# Designing a minibinder against UPF0125 protein Ga0123462_0948

The target is UPF0125 protein Ga0123462_0948 from Pseudomonadota.

Target sequence: MHVSVVYALPHQQFIEELDVPEGTTAEDAVRSSGLLEKCPEIDLKTNKLGIYAKLVQASQELYDGDRVEIYRSLPRKPRDAHAVDDKKARIRAKKERVSEEHSE

Starting minibinder: MEELFRRTAYYMQRFAGGEVPEGAERQVRMIRRRLDSLGLIRFSVLLKEYYLEAEYLSEEEKEIRMREAEEILAELRAALQ

Predicted starting complex, target first:
Amino acid sequence: MHVSVVYALPHQQFIEELDVPEGTTAEDAVRSSGLLEKCPEIDLKTNKLGIYAKLVQASQELYDGDRVEIYRSLPRKPRDAHAVDDKKARIRAKKERVSEEHSE
Amino acid sequence: MEELFRRTAYYMQRFAGGEVPEGAERQVRMIRRRLDSLGLIRFSVLLKEYYLEAEYLSEEEKEIRMREAEEILAELRAALQ
């Protein structure tokens, strides 16, 4: 079945289209998409997921044509945010450059 | 397109300020269908995210979201022209 996974930032987006077996869950699709590697700030313990404009559990079984949406989780406290902010800033700058190349 | 922008801006700014107007769920769904049909997926997902978080924002987070929303909406206006 054909599904997609989307992660949207203010100035760029990541959309991955996948062909997956029946019984694939939202978590399975996110892990198969490669987005966890491209966007290391994504953590499925904290980032919420949605389908059809509603929140879903990571265990939600997908159907053909589903779009899994990963919603941002903004850090609320500075200790982990300091280390994460530095890494996120470098990754964001790189991703913005890549997105501009594909938009040409 | 002007109406689509104005409605999107109205709700995103309200959500960034921590407010969820009456009927927002239905309006967000309607706006998102329009944005999706135009291929404006980033804005569709961001609008939903703003909606989901509105009632949980701290005062500091509201300030961040208000500034972010201004940038997002400037890009949406350009994309709709």
């Amino acid at each position: 079945m054909h599904v997609s996974v989307v992660y949207a930032l203010p100035h760029q987006q990541f959309i991955e289209e996948l062909d997956v077996p029946e019984g694939t869950t939202a978590e399975d699709a996110v892990r198969s998409s490669g987005l966890l590697e491209k966007c290391p700030e994504i953590d499925l313990k904290t980032n919420k997921l949605g389908i059809y404009a509603k929140l879903v559990q990571a265990s939600q079984e997908l159907y053909d044509g589903d779009r899994v949406e990963i919603y941002r989780s903004l850090p609320r406290k500075p200790r982990d945010a300091h280390a994460v902010d530095d890494k996120k800033a470098r990754i964001r700058a790189k991703k913005e450059r890549v997105s501009e190349e594909h938009s040409e | 397109m002007e109406e689509l922008f104005r409605r999107t801006a109205y709700y995103m700014q309200r959500f960034a300020g921590g407010e969820v107007p009456e009927g927002a769920e239905r309006q967000v769904r309607m706006i998102r269908r329009r944005l999706d049909s135009l291929g404006l997926i980033r804005f569709s997902v961001l609008l939903k995210e703003y909606y989901l978080e509105a009632e949980y924002l701290s005062e500091e987070e509201k300030e961040i979201r208000m500034r972010e929303a201004e940038e997002i909406l400037a890009e949406l206006r350009a994309a709709l022209q």

All structures and binding outcomes here are computed predictions, and none has been checked by experiment.

## Contacts from binder helices 4 and 2

Trial 1. Ile72, on binder helix 4, rests against the target's Pro10. What does the substitution I72M do?

Result: Predicted affinity is essentially unchanged, so the starting sequence remains the working design. Methionine also lies against Pro10, suggesting that either nonpolar side chain can cover the proline ring.

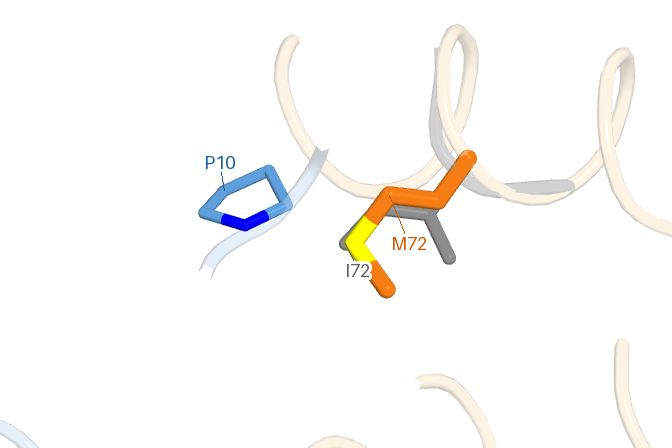
I72M beside target Pro10, with the old binder overlaid on the new pose, the old side chain gray, the new one orange and target residues blue. Only one of the repeated predictions is pictured each time, with dashes for its possible hydrogen bonds; a bond that most other predictions lack is treated as absent in the text.

Trial 2. Binder Arg65, also on helix 4, sits near another positive charge, the target's Arg72. How does R65Y fare?

Result: Predicted binding stays about level, and Arg65 is retained. The pose shifts, the tyrosine meets target Leu74, and binder Ile64 reaches target Pro75. Removing an apparent repulsion brings no net benefit here.

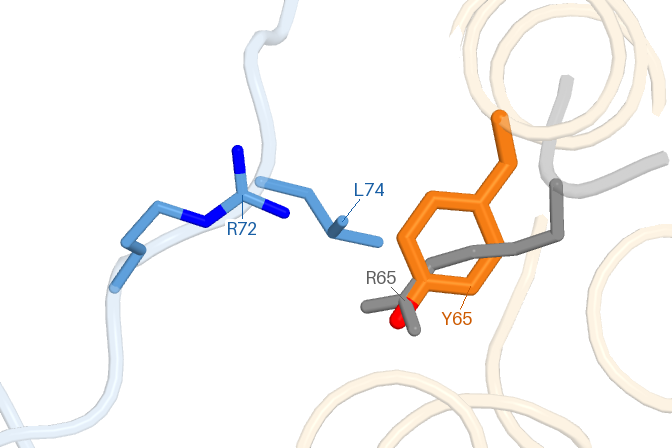
R65Y with target Arg72 and Leu74.

Trial 3. On binder helix 2, Arg32 forms a salt bridge with target Glu69 while lying close to the positive target Arg67. What follows from R32K?

Result: Predicted affinity is higher, and R32K enters the working design. Lysine keeps the salt bridge and is still near Arg67, but both it and binder Arg29 now touch target Ala53. The slimmer side chain may let the helix settle against that loop without giving up the charge pair.

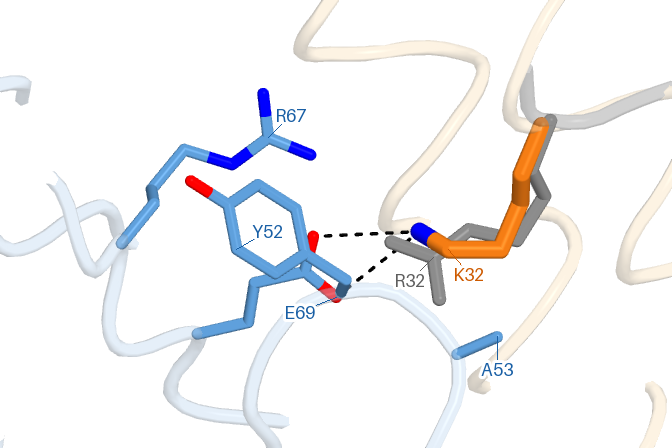
R32K among target Tyr52, Ala53, Arg67 and Glu69, with the old binder overlaid on the new pose.

## Along binder helix 3

Trial 4. Binder Lys48, on helix 3, hydrogen-bonds to the backbone of target Ala53 and leans on target Tyr71. The binder's Met1 makes no lasting contact. What happens with M1Q and K48M together?

Result: The pair is predicted to strengthen binding, and both are carried forward. Met48 gives up the hydrogen bond and nestles against Ala53 and Tyr71, while Gln1 stays off the interface. Binder Val45 replaces Ile41 against target Val6. Methionine plausibly suits a patch made of a methyl group and an aromatic ring, but neither substitution is tested alone.

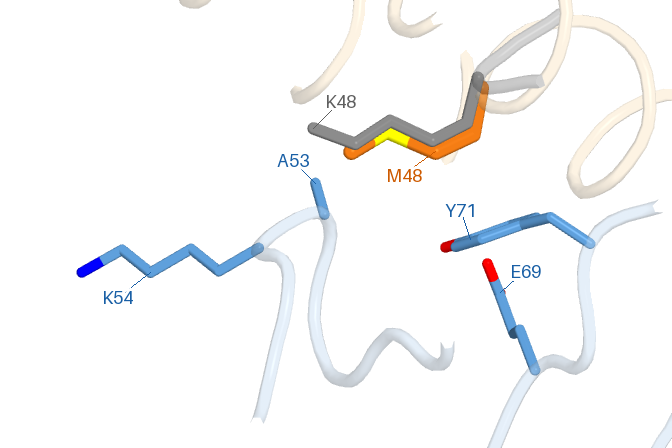
K48M with target Ala53, Lys54, Glu69 and Tyr71.

Trial 5. Binder Arg42, on helix 3, hydrogen-bonds to the backbone of target Pro10, stretches along His11, Gln12 and Gln13, and bonds to Gln13 through its own backbone. Binder Glu61, on helix 4, only grazes target Leu74 and Arg76. What do R42Y and E61D do together?

Result: Predicted affinity is far lower, and neither is kept. Tyr42 bonds to the backbone of target Leu9 and still meets Pro10 and Gln13, but leaves His11 and Gln12. Asp61 has no stable partner. The pose shifts, and binder Ile41, Leu46 and Ile72 come away from target Ile15, Leu9 and Pro10, respectively. The rigid ring may unseat the binder, although E61D could contribute.

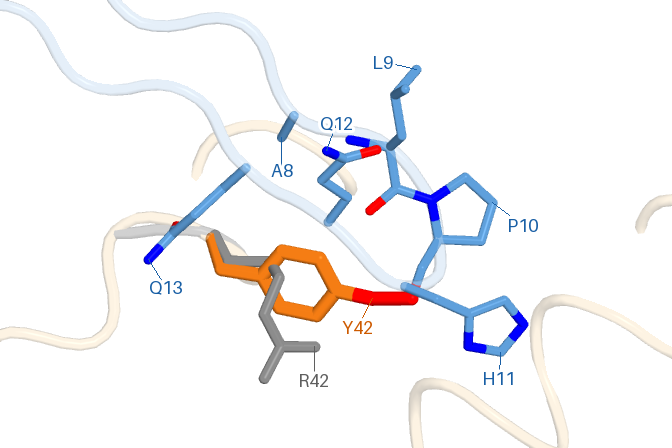
R42Y beside target Ala8 through Gln13, with the old binder overlaid on the new pose.

Trial 6. Farther along helix 3, binder Glu53 lies against target Leu74. How does E53Q affect the design?

Result: This substitution is predicted to strengthen binding and joins the working design. Gln53 keeps the Leu74 contact and adds a hydrogen bond to the backbone of target Arg72, while binder Ile41 regains target Val6. The likely reason is that an amide can donate a hydrogen bond to a backbone carbonyl, which a charged carboxylate cannot.

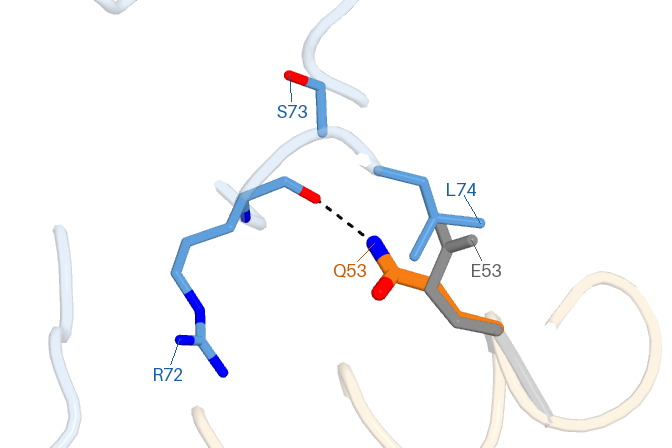
E53Q with target Arg72, Ser73 and Leu74, the old binder overlaid on the new pose.

## The flanking helices

Trial 7. Binder Asp36, on helix 2, makes a salt bridge with target Arg67. What is the effect of D36Y?

Result: D36Y is predicted to weaken binding greatly and is discarded. Tyrosine finds no consistent contact, and binder Lys32 slips off target Ala53. The acid probably holds this helix in place, and may also offset the repulsion between Lys32 and Arg67.

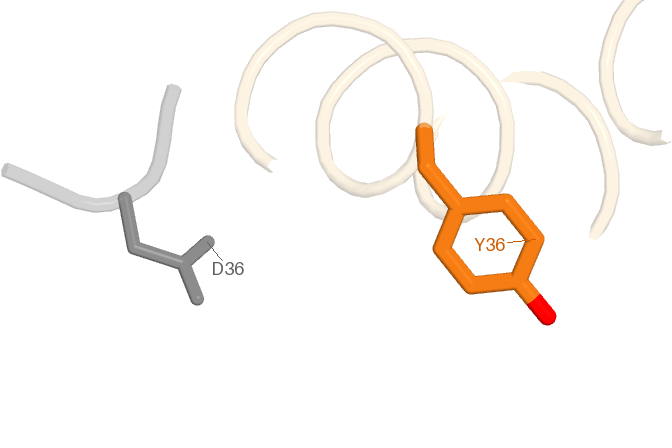
D36Y, with the old binder overlaid on the new pose and no target residue near enough to draw.

Trial 8. Binder Ile72 still sits against target Pro10. What does I72V change?

Result: Predicted affinity hardly moves, and isoleucine stays. Valine reaches Pro10 despite being a carbon smaller, so this contact seems to allow some variation in size. Elsewhere, binder Val45 loses touch with target Val6.

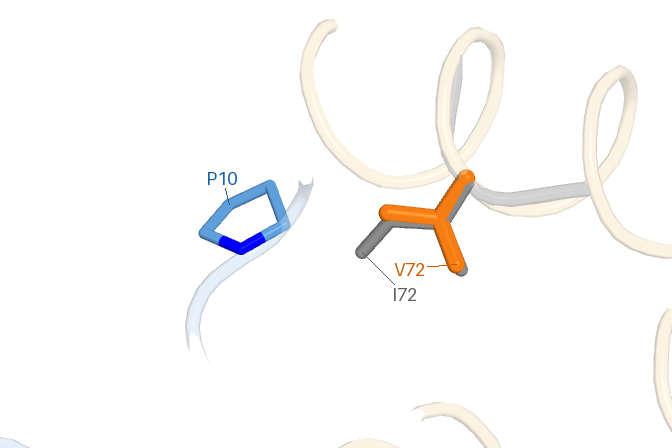
I72V beside target Pro10, with the old binder overlaid on the new pose.

Trial 9. Binder Glu75, on helix 4, hydrogen-bonds to target His11. How does E75D compare?

Result: The two are about equal in predicted affinity, and Glu75 is retained. Aspartate makes the same bond, so the histidine appears to be within reach of either acid.

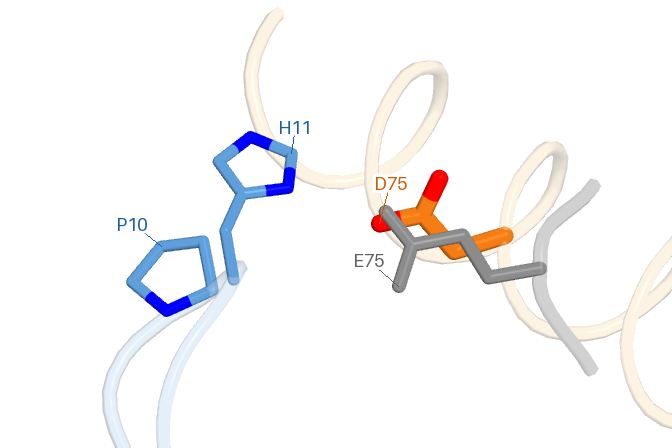
E75D with target Pro10 and His11.

Trial 10. Binder Glu61 brushes target Leu74, Pro75 and Arg76. What comes of E61L?

Result: Predicted binding is much the same, so the working design stands. Leucine settles against Pro75, and binder Leu46 picks up target Pro10. Extra nonpolar contact at this edge apparently adds little.

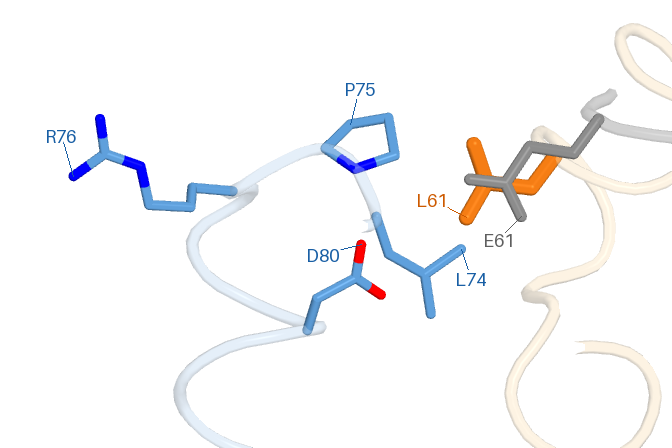
E61L with target Leu74, Pro75, Arg76 and Asp80.

## Around the target's Pro10 and Arg72

Trial 11. Binder Arg42 spans the target from Pro10 to Gln13. What happens with R42N?

Result: Predicted affinity is much lower, and arginine stays. Asparagine holds only Gln13, through packing and its own backbone hydrogen bond. It is probably too short to reach the Pro10 backbone or lie along His11 and Gln12. Because this substitution comes alone, it shows that position 42 matters in its own right.

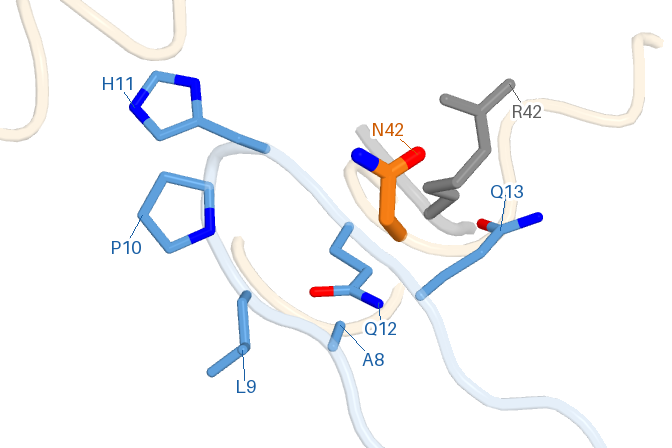
R42N beside target Ala8 through Gln13.

Trial 12. Binder Glu68, on helix 4, touches target Pro10 and forms a salt bridge with target Arg72. How does E68W fare?

Result: It is predicted to weaken binding sharply and is not adopted. Tryptophan still covers Pro10 but cannot supply the salt bridge. Losing that charge pair is the likely cost, though the added bulk may also matter.

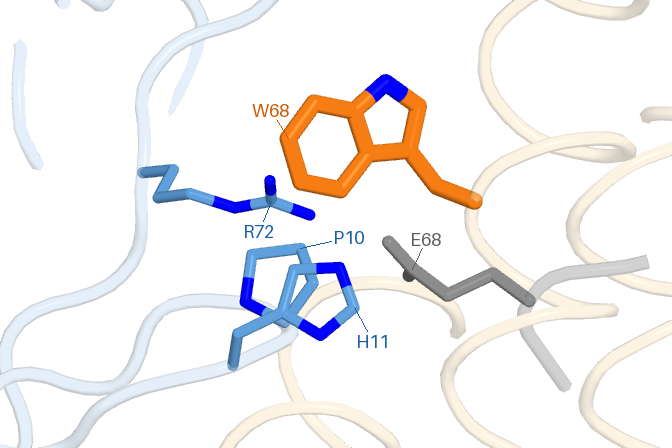
E68W with target Pro10, His11 and Arg72.

Trial 13. Binder Arg42 runs along target Pro10 to Gln13, and binder Glu71, on helix 4, hydrogen-bonds to His11. What do R42F and E71S do together?

Result: The pair gives far lower predicted affinity, and both are dropped. Phe42 touches target Ala8 and Gln13 without hydrogen bonding, and Ser71 scarcely reaches His11. Binder Glu75 also loses its bond to His11, and binder Ile41 leaves target Ile15. The polar network around this loop seems to unravel, but the loss cannot be divided between the substitutions.

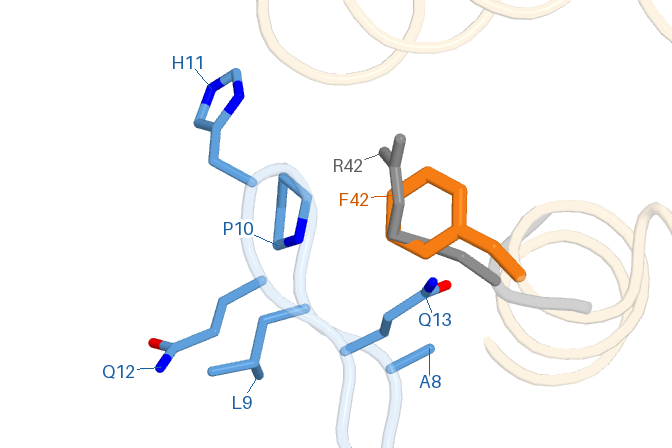
R42F beside target Ala8 through Gln13.

Trial 14. Binder Glu49, on helix 3, lies against target Tyr71 and Arg72, forming a salt bridge with Arg72 and a hydrogen bond to its backbone. What does E49D do?

Result: Binding is predicted to weaken greatly, so Glu49 remains. Aspartate makes all the same contacts, which leaves the result unexplained. One possibility is that the shorter side chain makes them with poorer geometry.

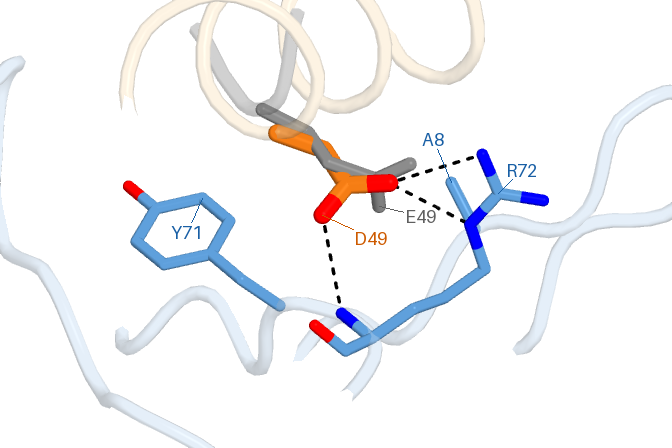
E49D with target Ala8, Tyr71 and Arg72.

## Nonpolar contacts and a binder loop

Trial 15. Binder Ile41, on helix 3, sits against Val6, Ile15 and Arg67 in the target's strands. What is the effect of I41F?

Result: Predicted affinity is comparable, and Ile41 is kept. Phenylalanine touches Ile15 and Arg67 but not Val6. Binder Lys32 moves away from Arg67, while binder Asp36 approaches the like charge of target Glu69. The site seems to accept a larger nonpolar group without rewarding it.

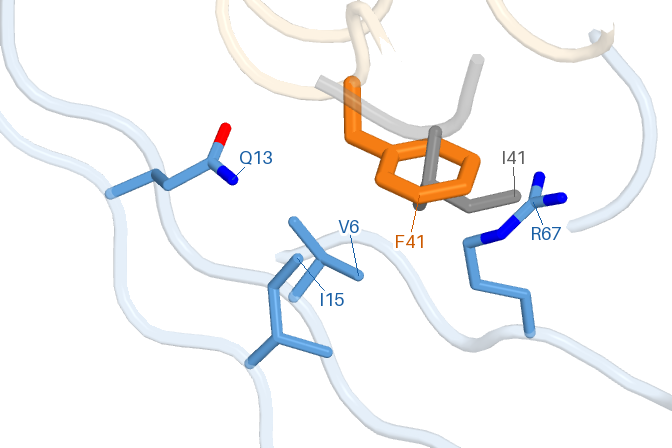
I41F with target Val6, Gln13, Ile15 and Arg67.

Trial 16. Binder Ile72 has target Pro10 as its partner. How does I72W compare?

Result: Predicted affinity is lower, and the substitution is set aside. Tryptophan keeps no steady hold on the target. Since isoleucine, methionine and valine all meet Pro10, the indole is probably too bulky to sit there.

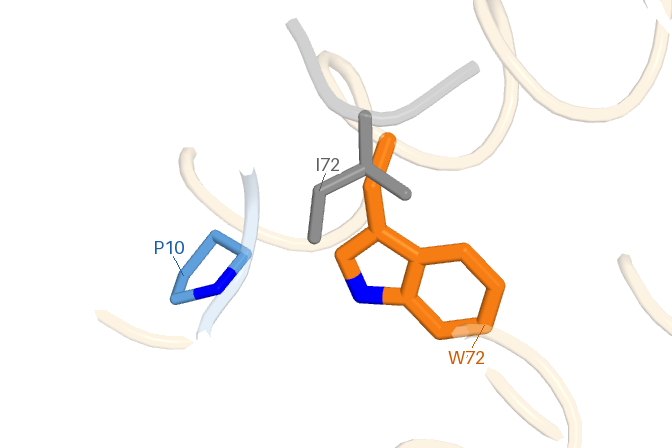
I72W with target Pro10.

Trial 17. Binder Leu46, on helix 3, covers the target's strand residues Ala8 and Leu9. What follows from L46S?

Result: L46S is predicted to weaken binding by a wide margin, so leucine stays. Serine only skims Leu9, the pose shifts, and binder Ile41 and Val45 lose target Ile15 and Val6, respectively. A small polar side chain probably leaves a gap that loosens the neighbouring nonpolar contacts.

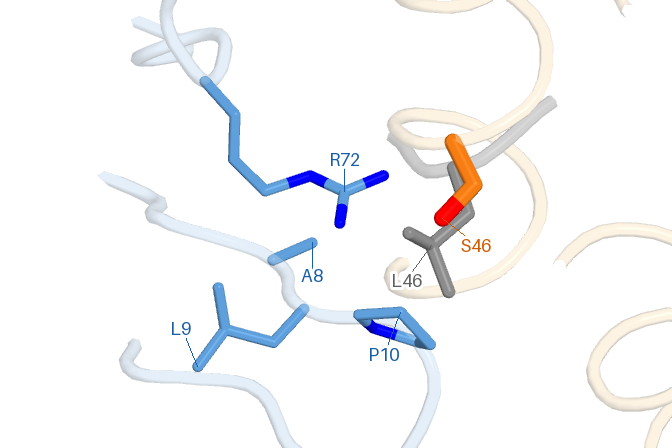
L46S with target Ala8, Leu9, Pro10 and Arg72.

Trial 18. Binder Ser58, in the loop between helices 3 and 4, has no regular contact with the target. What does S58M do?

Result: There is no appreciable change in predicted affinity, and Ser58 is retained. Methionine reaches target Val84, and binder Tyr56 meets target Lys88. This outlying part of the target may be too mobile for such contacts to add much.

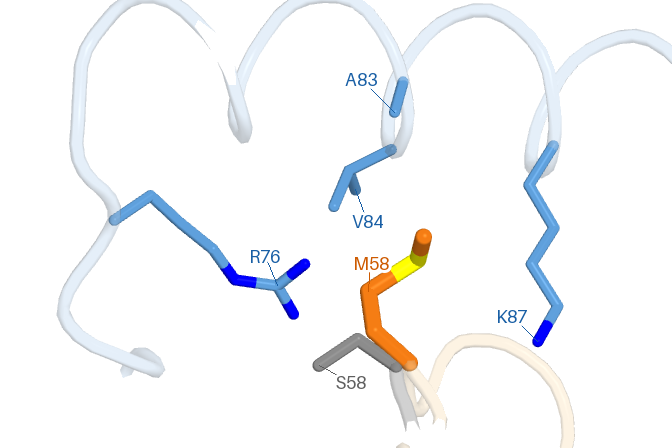
S58M with target Arg76, Ala83, Val84 and Lys87, the old binder overlaid on the new pose.

## The whole interface

The best design overall carries M1Q, R32K, K48M and E53Q. Its predicted affinity is far higher than that of the starting minibinder, and its interface is modelled with confidence.

Final sequence: QEELFRRTAYYMQRFAGGEVPEGAERQVRMIKRRLDSLGLIRFSVLLMEYYLQAEYLSEEEKEIRMREAEEILAELRAALQ

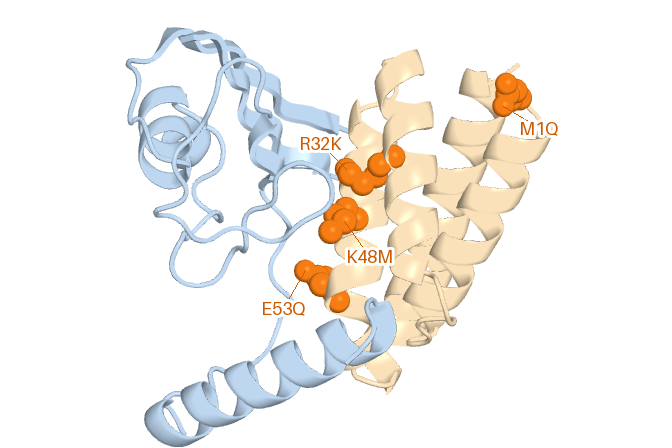
The final complex, with the target pale blue, the binder pale orange and side chains that differ from the start shown as orange spheres.

The predictions favor a binder whose helix 3 lays nonpolar side chains across the target's strands. Binder Ile41, Val45 and Leu46 cover target Val6, Ala8, Leu9 and Ile15, while binder Met48 and Leu52 meet target Tyr71 and the adjacent loop at Ala53 and Leu55. Position 41 tolerates an aromatic ring, and the evidence for Met48 comes only in company with M1Q.

Around this core, the favored polar side chains have a particular reach and charge. Binder position 42 prefers arginine for the target's Pro10 to Gln13 stretch. Glutamates at binder positions 49 and 68 pair with target Arg72, and glutamine at 53 bonds to its backbone. On helix 2, binder Lys32 and Asp36 complement target Glu69 and Arg67. Binder position 72 takes a moderately sized nonpolar residue, and 75 accepts either acid.

The predictions argue against shortening binder Arg42 or Glu49, trading the salt bridges at 36 or 68 for aromatic rings, making 46 small and polar, or placing tryptophan at 72. New peripheral contacts from binder positions 58, 61 and 65 leave predicted affinity about where it is, so the core and its polar partners come first.